The target is a coil containing protein, or possibly one domain of it.

Target sequence: MSVVYQPSQTTHWKNLFASKTMLLGSHNLNEGEELVCQIQSVAMQEIKNTSGKKENVPVCNFFNAPPMVLNITNTRTIASLYGDNYEGWTNQHIQVFATSVKAFGQQQMALRVRQVIPSVGEDTSGYEHQLRGCKSMSELQDVFMAIPKHLKNTLAPLKNEMKGKLNA

Starting binder sequence: DDDDDDDDEEVQNFFYDLIQAALAARAAGDRAEARRVLALLYRLYRRYGRDFERMRRILRVVAESVEEAFSQ

Co-folded model of the target and the binder:
């Protein structure tokens, strides 16, 4: 006799471990890849050890990605986009990228938030047409410069493809 | 005192970057990466962490949690 199946509840043993063990890291991003994440909530996440000691770490939870530990820089960036009240960040989108940071003679890959409101679902076909229609390097540069900043990473591969074609 | 503005914030940002990396390595099961990041965390703590008691408490709990996840 099986109990009533709830997908999030009855397949739960893997989901329980996945939610507790999954955190967004720089290894989740391919070279040059940036991730548009939709914020679910900001909360203090409790971390425990076996001896029962506890501490809370600020975490940004996403609907479409593993949660991300917050630092002051990223928190200020999100606040600059959506206001100081983090309860108002729910459903908003941020663009996350990985970069090498240097401090105290050490280099470490870290996650950062772009200071842009990402264009979720924005149609880029018009800009793609403009880039493919360029007949010179000068025209290519002018067209790409005019592309909105938040779309430049999305369209950079096509620009570089056209750069190769025009130099050939 | 004036050195506290950006430098203290940069230390705290790097601390949370390392905490993020340590917890992500634990979640991925990457023992070598977790130990590498913990070594950086301990180095940062020894140089600057004495003035930041919250950082010390967080580091202790995170380090113990990471070590327990990889204990035999």
């Amino acid at each position: 006799m099986s109990v009533v199946y709830q997908p999030s509840q009855t397949t739960h043993w893997k989901n329980l471990f996945a939610s507790k063990t999954m955190l967004l890291g720089s290894h989740n991003l391919n070279e040059g890849e940036e991730l548009v994440c939709q914020i679910q909530s900001v909360a203090m996440q409790e971390i425990k050890n076996t001896s029962g000691k506890k501490e809370n770490v600020p975490v940004c939870n996403f609907f479409n990605a593993p949660p991300m530990v917050l630092n002051i820089t990223n928190t200020r960036t999100i606040a600059s986009l959506y206001g100081d009240n983090y309860e108002g960040w729910t459903n908003q989108h941020i663009q996350v990228f990985a970069t090498s940071v240097k401090a105290f003679g050490q280099q470490q890959m870290a996650l950062r938030v772009r200071q842009v409101i990402p264009s979720v679902g924005e149609d880029t076909s018009g800009y793609e047409h403009q880039l493919r229609g360029c007949k010179s390097m000068s025209e290519l540069q002018d067209v790409f410069m005019a592309i909105p900043k938040h779309l430049k990473n999305t369209l950079a591969p096509l620009k570089n493809e056209m750069k190769g074609k025009l130099n050939a | 005192d004036d050195d506290d503005d950006d430098d203290d914030e940069e230390v705290q940002n790097f601390f949370y970057d390392l905490i993020q990396a340590a917890l992500a390595a634990r979640a991925a099961g990457d023992r070598a990466e977790a130990r590498r990041v913990l070594a950086l965390l301990y180095r940062l703590y020894r140089r600057y962490g004495r003035d930041f008691e919250r950082m010390r408490r967080i580091l202790r709990v995170v380090a113990e949690s990471v070590e327990e996840a990889f204990s035999q």

All structures and effects of sequence changes described here were predicted by computer, and none was measured.

The first mutant carried A24Q, and its predicted effect on binding was negligible. On the binder's first helix, Ala24 had only grazed the target from Leu23 to His27. The longer glutamine reached the target's His27 and hydrogen-bonded to it, but the new bond brought no clear benefit. The starting design remained the parent, the design on which each mutant was built and against which it was compared.

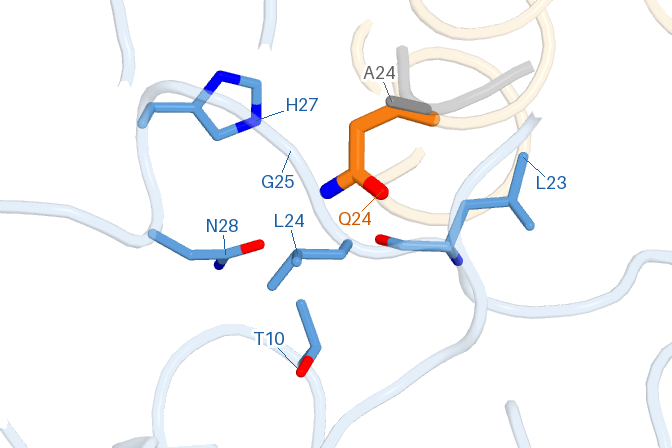
A24Q beside the target's Leu23, Leu24, Gly25 and His27, with the old side chain in gray, the new one in orange and target residues in blue. Here and below, any dashes link polar atoms that lie close in one sampled model; only those that persist from model to model count as bonds in the text.

For this binder, Q20W was predicted to hinder binding severely. Gln20, on the first helix, had hydrogen-bonded to the backbone of the target's Leu24 while resting against Met68, Val69 and Leu111. Tryptophan kept a bond to that backbone and leaned on Leu24, but lost Leu111. The site probably suited a slender, polar-tipped side chain better than a broad, rigid ring. The swap was dropped.

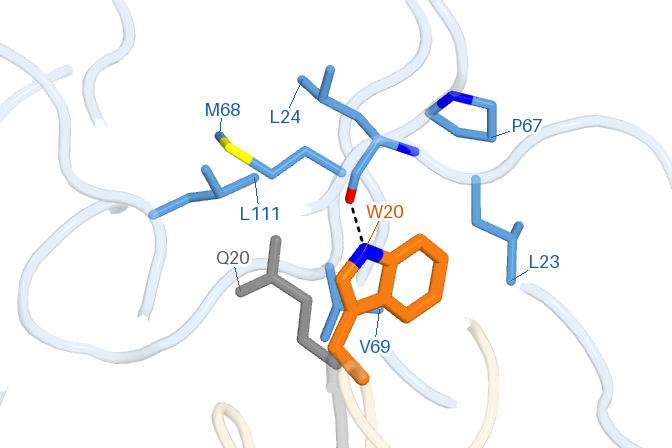
Q20W among the target's Leu24, Met68, Val69 and Leu111.

If N13R, Y16H and R26Y were made together, binding would probably be badly compromised. This mutant could not be placed reliably on the target, so its contacts were unknown, and it was discarded. In the parent's first helix, Asn13 had hydrogen-bonded to the target's Thr73 side chain and the backbone of Ile72 and Thr73. The binder's Tyr16 had lain against the target's Pro58 and Asn71, while its Arg26 only skimmed Lys20. Replacing a short, well-bonded asparagine with a long arginine was a plausible cause, though the three swaps could not be separated.

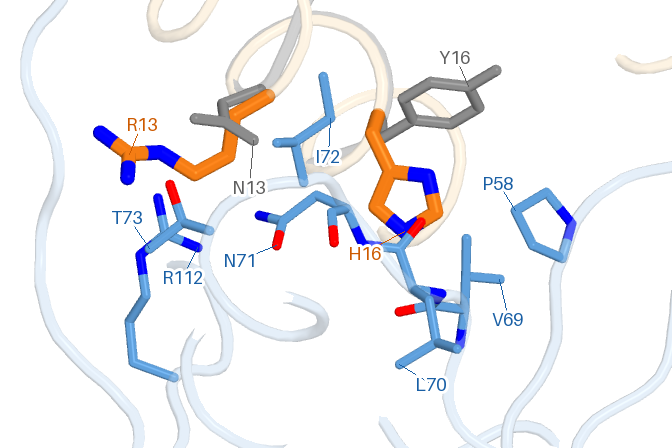
N13R and Y16H laid onto the parent's pose, near the target's Pro58, Asn71, Ile72 and Thr73.

The model suggested that A28N left affinity about where it was. Asparagine turned a glancing contact between the binder's first helix and the target's His27 into a closer one. As with A24Q, reaching this histidine made little difference, and the parent stayed.

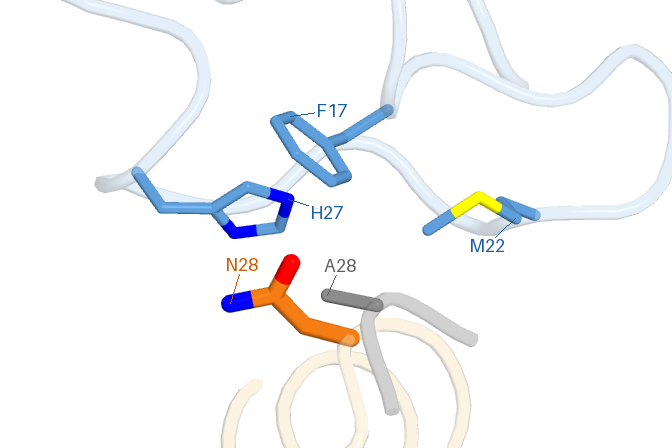
A28N near the target's Phe17, Met22 and His27.

When introduced together, E9D, A24K and R36A sharply impaired predicted binding. The binder's Asp9 preserved glutamate's contact with the target's Ile72 and its salt bridge to Arg76, and the new Lys24 settled against the target's Gly25. On the second helix, alanine erased Arg36's hydrogen bond to the target's Gln108. The binder's Val11 and Phe14 also lost the target's Phe104, and Phe14 lost Gln108, although the binder's Arg43 moved against Phe104. Loosening this patch may have caused the drop, but no single swap could be blamed. None was kept.

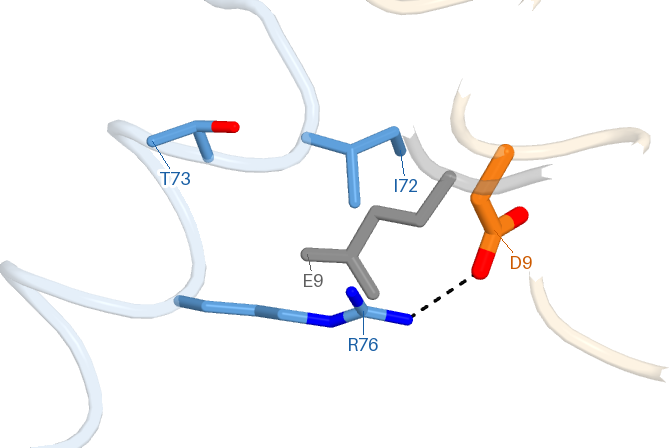
E9D beside the target's Ile72, Thr73 and Arg76.

The mutant combining L23Y, V61I and E64H came out about level with the parent in predicted binding. The binder's Tyr23 kept contact with the target's Leu23 and added Thr21. On the third helix, Ile61 met the same target residues as valine had: Ile47, Lys48, Lys53, Lys54 and Glu55. The binder's His64 stayed against the target's Asn49 without glutamate's hydrogen bond, while its Arg54 gained a salt bridge to the target's Glu55. These positions seemed to have some latitude, and the parent was retained.

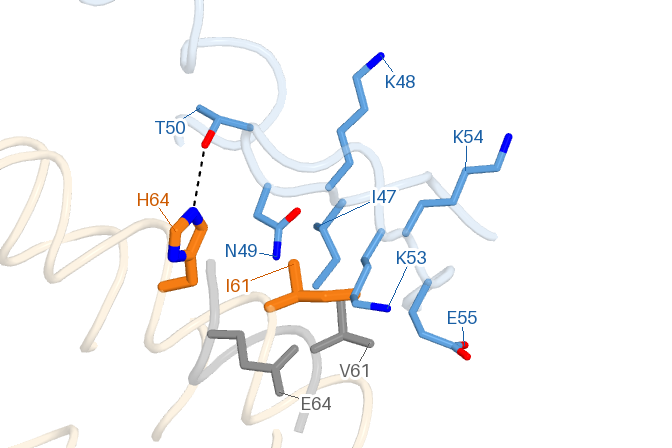
V61I and E64H along the target's Ile47 to Thr50 and Lys53 to Glu55.

L44V was essentially neutral for predicted binding. Leu44, on the binder's second helix, had touched the target's Phe104, and the shorter valine no longer held that contact. Several other binder side chains surrounded the same ring, which may explain why one could be spared. The swap was not carried forward.

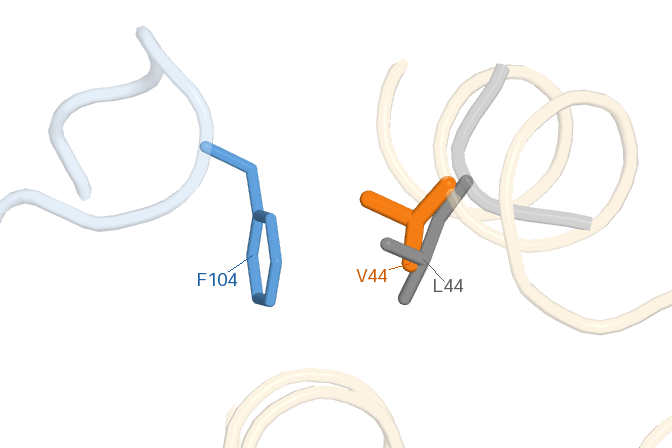
L44V and the target's Phe104.

With I19V, A21G and E64K in place, binding would probably be little changed. The binder's positions 19 and 21, on the first helix, at most brushed the target's Ile47 and Gln108, respectively. The binder's Lys64 stayed against the target's Asn49 but gave up the hydrogen bond, and its Arg54 again paired with the target's Glu55. Even a charge reversal at position 64 was tolerated in this combination. The parent stood.

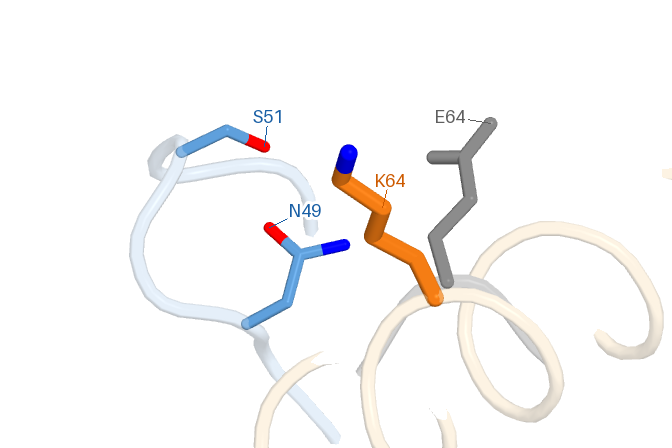
E64K near the target's Asn49 and Ser51.

According to the model, Y16N left affinity much as before. The binder's tyrosine had covered the target's Pro58 and Asn71. Asparagine gave up Pro58, kept Asn71 and added a hydrogen bond to the backbone of Leu70, perhaps making up for the lost surface. The swap was not adopted, but it showed that position 16 could do without a ring.

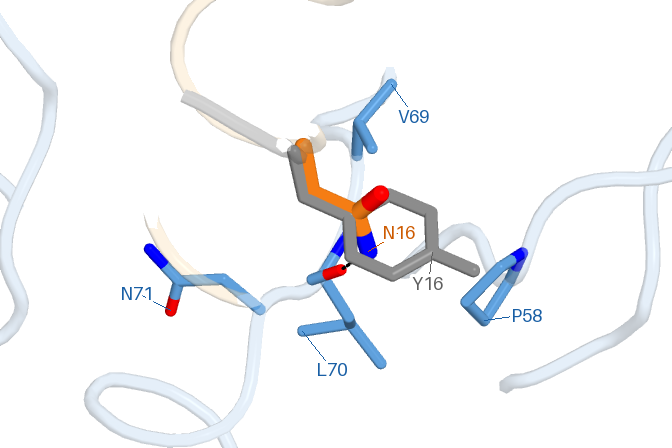
Y16N among the target's Pro58, Val69, Leu70 and Asn71.

Introducing N13Y, R43Q and R57K greatly weakened predicted binding, and the mutant was set aside. The binder's Tyr13 reached the target's Ile72 and hydrogen-bonded to Arg76, but abandoned asparagine's bonds to Ile72 and Thr73. Gln43, on the second helix, met the target's Phe104, while the binder's Phe14 lost both Phe104 and Gln108. Lys57, on the third helix, still touched the target's Glu55 but without arginine's salt bridge. Both mutants with a larger residue at position 13 had now fared badly, which hinted that asparagine's compact bonding mattered, though other swaps accompanied it each time.

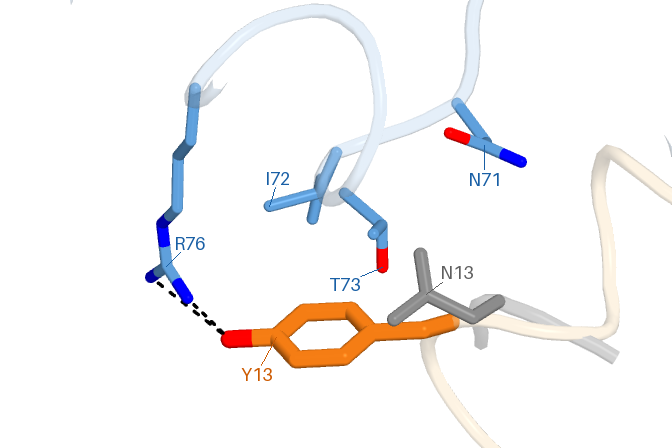
N13Y beside the target's Asn71, Ile72, Thr73 and Arg76.

The F14Y mutant received a favorable prediction for binding and became the new parent. Phe14, on the binder's first helix, had nestled among the target's Val101, Ala103, Phe104 and Gln108. Tyrosine kept all four and added a hydrogen bond to Gln106. Elsewhere, the backbone of the binder's Leu40 also bonded to the target's Gln106, and its Ala27 met the target's Met22. The likely lesson was that a greasy patch with a polar rim suited a ring that could also form a hydrogen bond.

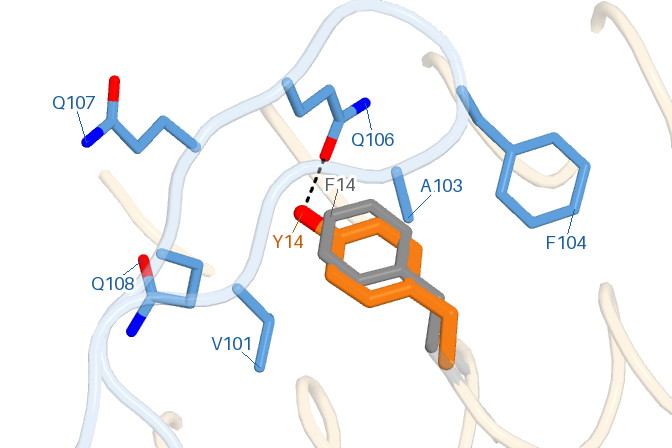
F14Y among the target's Val101, Ala103, Phe104, Gln106 and Gln108.

For the new parent, the combination of L18Q, Y48E and R57H was predicted to hinder binding heavily. The binder's Gln18 still touched the target's Gln108, and Glu48, on the second helix, still touched Phe104, but a carboxylate is a poor substitute for tyrosine beside a nonpolar ring. The binder's His57 lacked the salt bridge to the target's Glu55. Hydrogen bonds from the binder's Tyr14 to the target's Gln106 and from its Asn13 to the target's Asn71 also disappeared. Any of these changes could have contributed, and all three swaps were dropped.

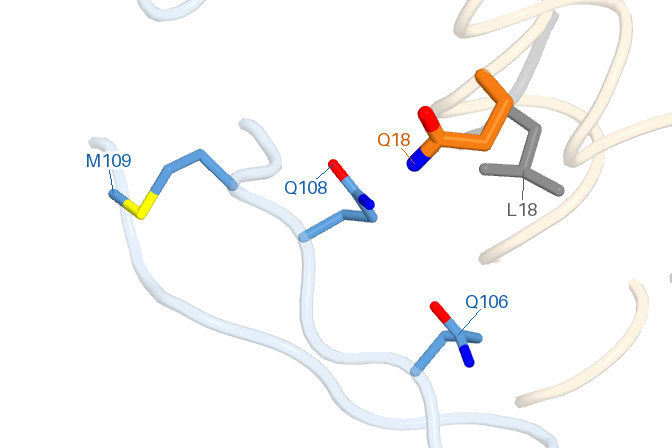
L18Q near the target's Gln106, Gln108 and Met109.

If R60Q were made, binding would probably be unaffected. Arg60, on the binder's third helix, had sat close to the target's Lys53, one positive charge beside another. Glutamine removed the pairing and rested against the lysine. The repulsion may have been mild to begin with, as it often is between flexible side chains in water. The F14Y design remained the parent.

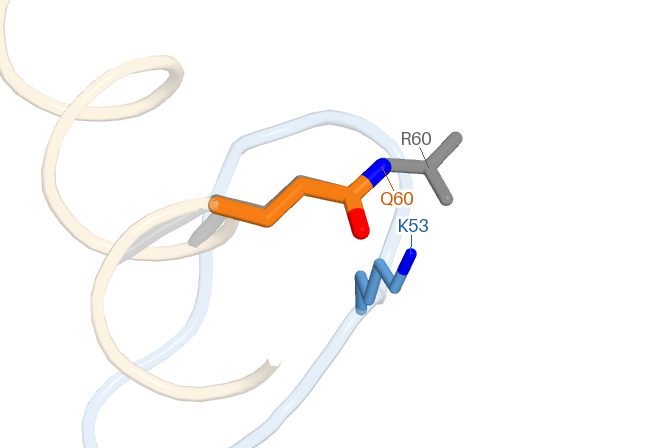
R60Q and the target's Lys53.

The model put affinity with E64V at roughly the parent's level. Valine stayed against the target's Asn49 but could not hydrogen-bond to it, and the binder's Val61 lost touch with the target's Lys48. Made alone, this swap supported what the histidine and lysine mutants had suggested: the bond from position 64 was dispensable. It was not kept.

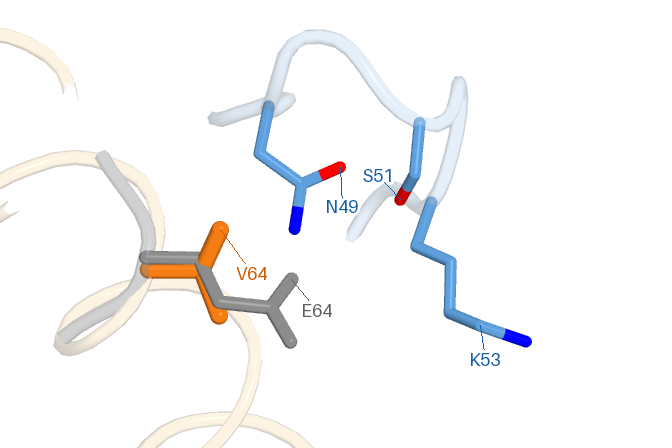
E64V near the target's Asn49, Ser51 and Lys53.

Introduced as a set, Q20V, L23V and R57Y strongly impaired predicted binding and were discarded. In this parent, Gln20 had hydrogen-bonded to the backbone of the target's Leu24 and Val69. Valine lost both bonds, along with Met68 and Leu111, and touched only Val69. The binder's Val23 kept the target's Leu23 but lost Ile47, and its Tyr57 could not form a salt bridge with the target's Glu55. Given the Q20W result, position 20 was a strong suspect, although this was also the third poor mutant to lack Arg57.

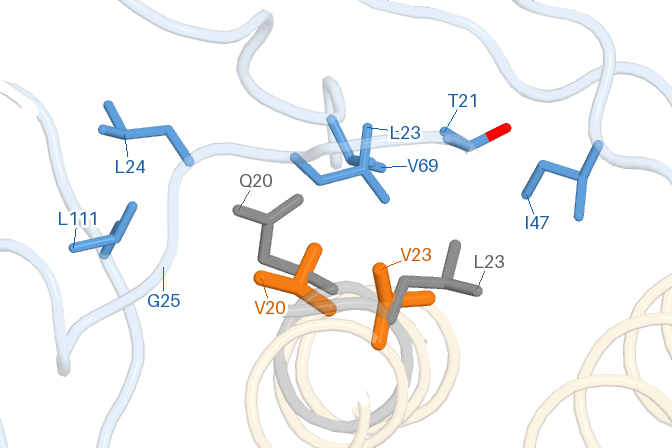
Q20V and L23V near the target's Leu23, Leu24, Ile47, Val69 and Leu111.

The mutant with D7R, Y14H and R43E was judged beneficial for predicted binding and became the parent. The binder's His14 kept the hydrogen bond to the target's Gln106 and the contacts with Ala103 and Phe104, while letting go of Val101 and Gln108. Arg7, early in the first helix, only brushed the target's Phe104, and Glu43 stayed as marginal to the target's Gln106 as arginine had been. The contacts did not explain the gain, and no swap could be credited alone. Histidine did share tyrosine's pairing of a flat ring with a hydrogen-bonding group.

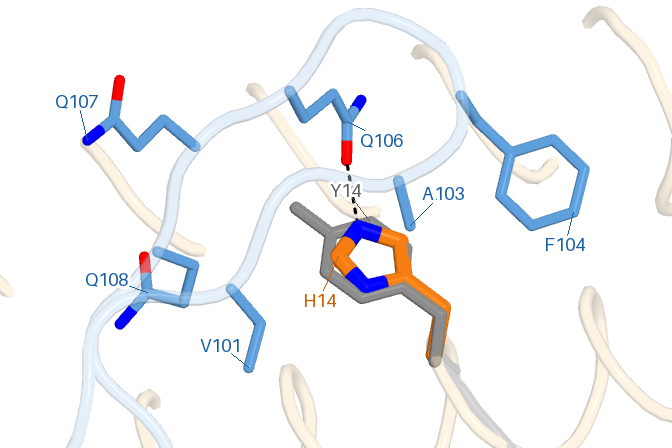
Y14H among the target's Val101, Ala103, Phe104, Gln106 and Gln108.

For this parent, Y48F was neutral in the binding prediction. Phenylalanine lay against the target's Phe104 just as tyrosine had, so the hydroxyl at the binder's position 48 appeared unnecessary. Tyrosine stayed.

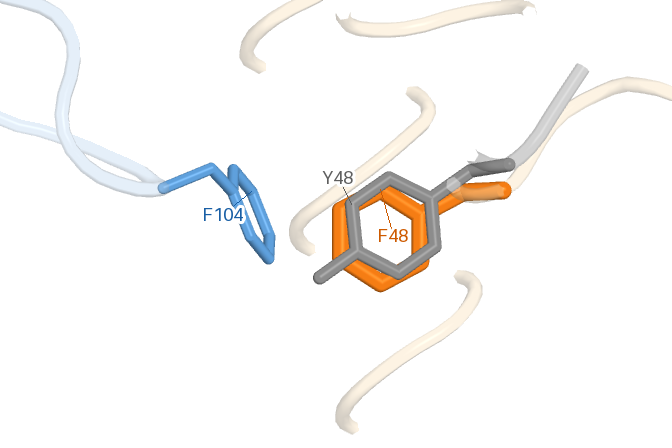
Y48F beside the target's Phe104.

With E33D, binding would probably stay as it was. Glu33, on the binder's second helix, had only just reached the target's Gln108, and the shorter aspartate made no lasting contact. A hydrogen bond from the binder's Arg26 to the backbone of the target's Ser19 also vanished at no evident cost. The parent was kept.

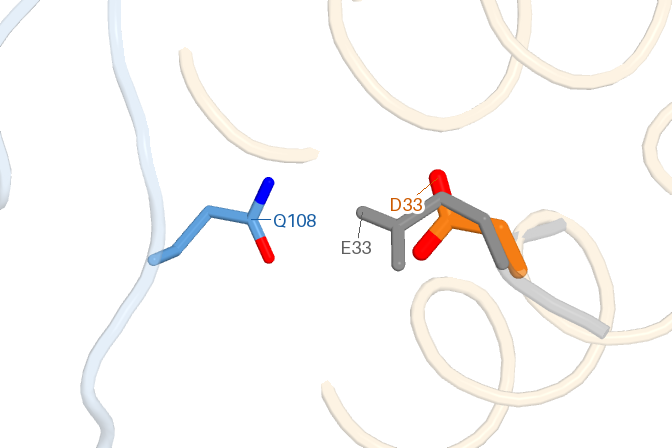
E33D and the target's Gln108.

The best design overall carried D7R, F14H and R43E relative to the start, with position 14 having passed through tyrosine. It was predicted to bind far better than the starting design, and its modelled interface was a confident one.

Final sequence: DDDDDDRDEEVQNHFYDLIQAALAARAAGDRAEARRVLALLYELYRRYGRDFERMRRILRVVAESVEEAFSQ

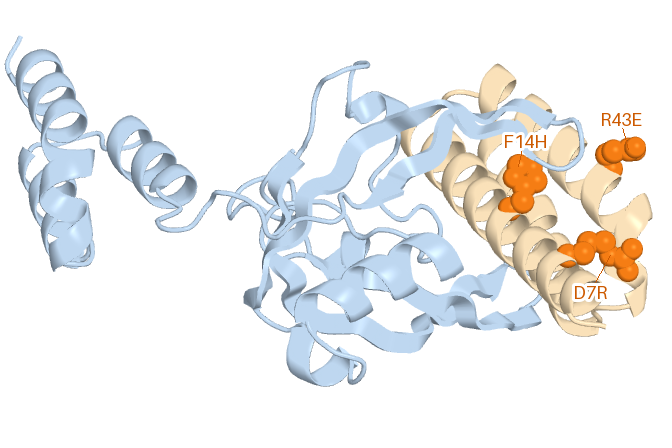
The final complex, with the target in pale blue, the binder in pale orange and the side chains that differ from the start as orange spheres.

Taken together, the predictions favored a binder anchored by its first helix. At position 14 they preferred a ring able to lie against the target's Ala103 and Phe104 while hydrogen-bonding to Gln106, either tyrosine or, alongside two other swaps, histidine. At position 20 they favored glutamine, which reached the backbone of the target's Leu24 and Val69 and touched Leu111. Less directly, they favored a compact asparagine at position 13, bonded to the target's Asn71, Ile72 and Thr73. The binder's Glu9 and Asp17 formed salt bridges with the target's Arg76 and Arg112, though the need for those charges was never tested.

On the other helices, the predictions leaned toward Arg36 facing the target's Gln108, an aromatic ring at position 48 against its Phe104, and Arg57 paired with its Glu55. Each was lost only in mutants with several swaps, so those preferences were tentative.

The clearest thing to avoid was tryptophan at binder position 20. Valine there, large residues at 13 and a negative charge at 48 all appeared in mutants with much weaker predicted binding. Positions 16, 44, 60 and 64 tolerated the single swaps tried, and neither extra contact with the target's His27 nor removal of the like charge beside its Lys53 brought a predicted gain.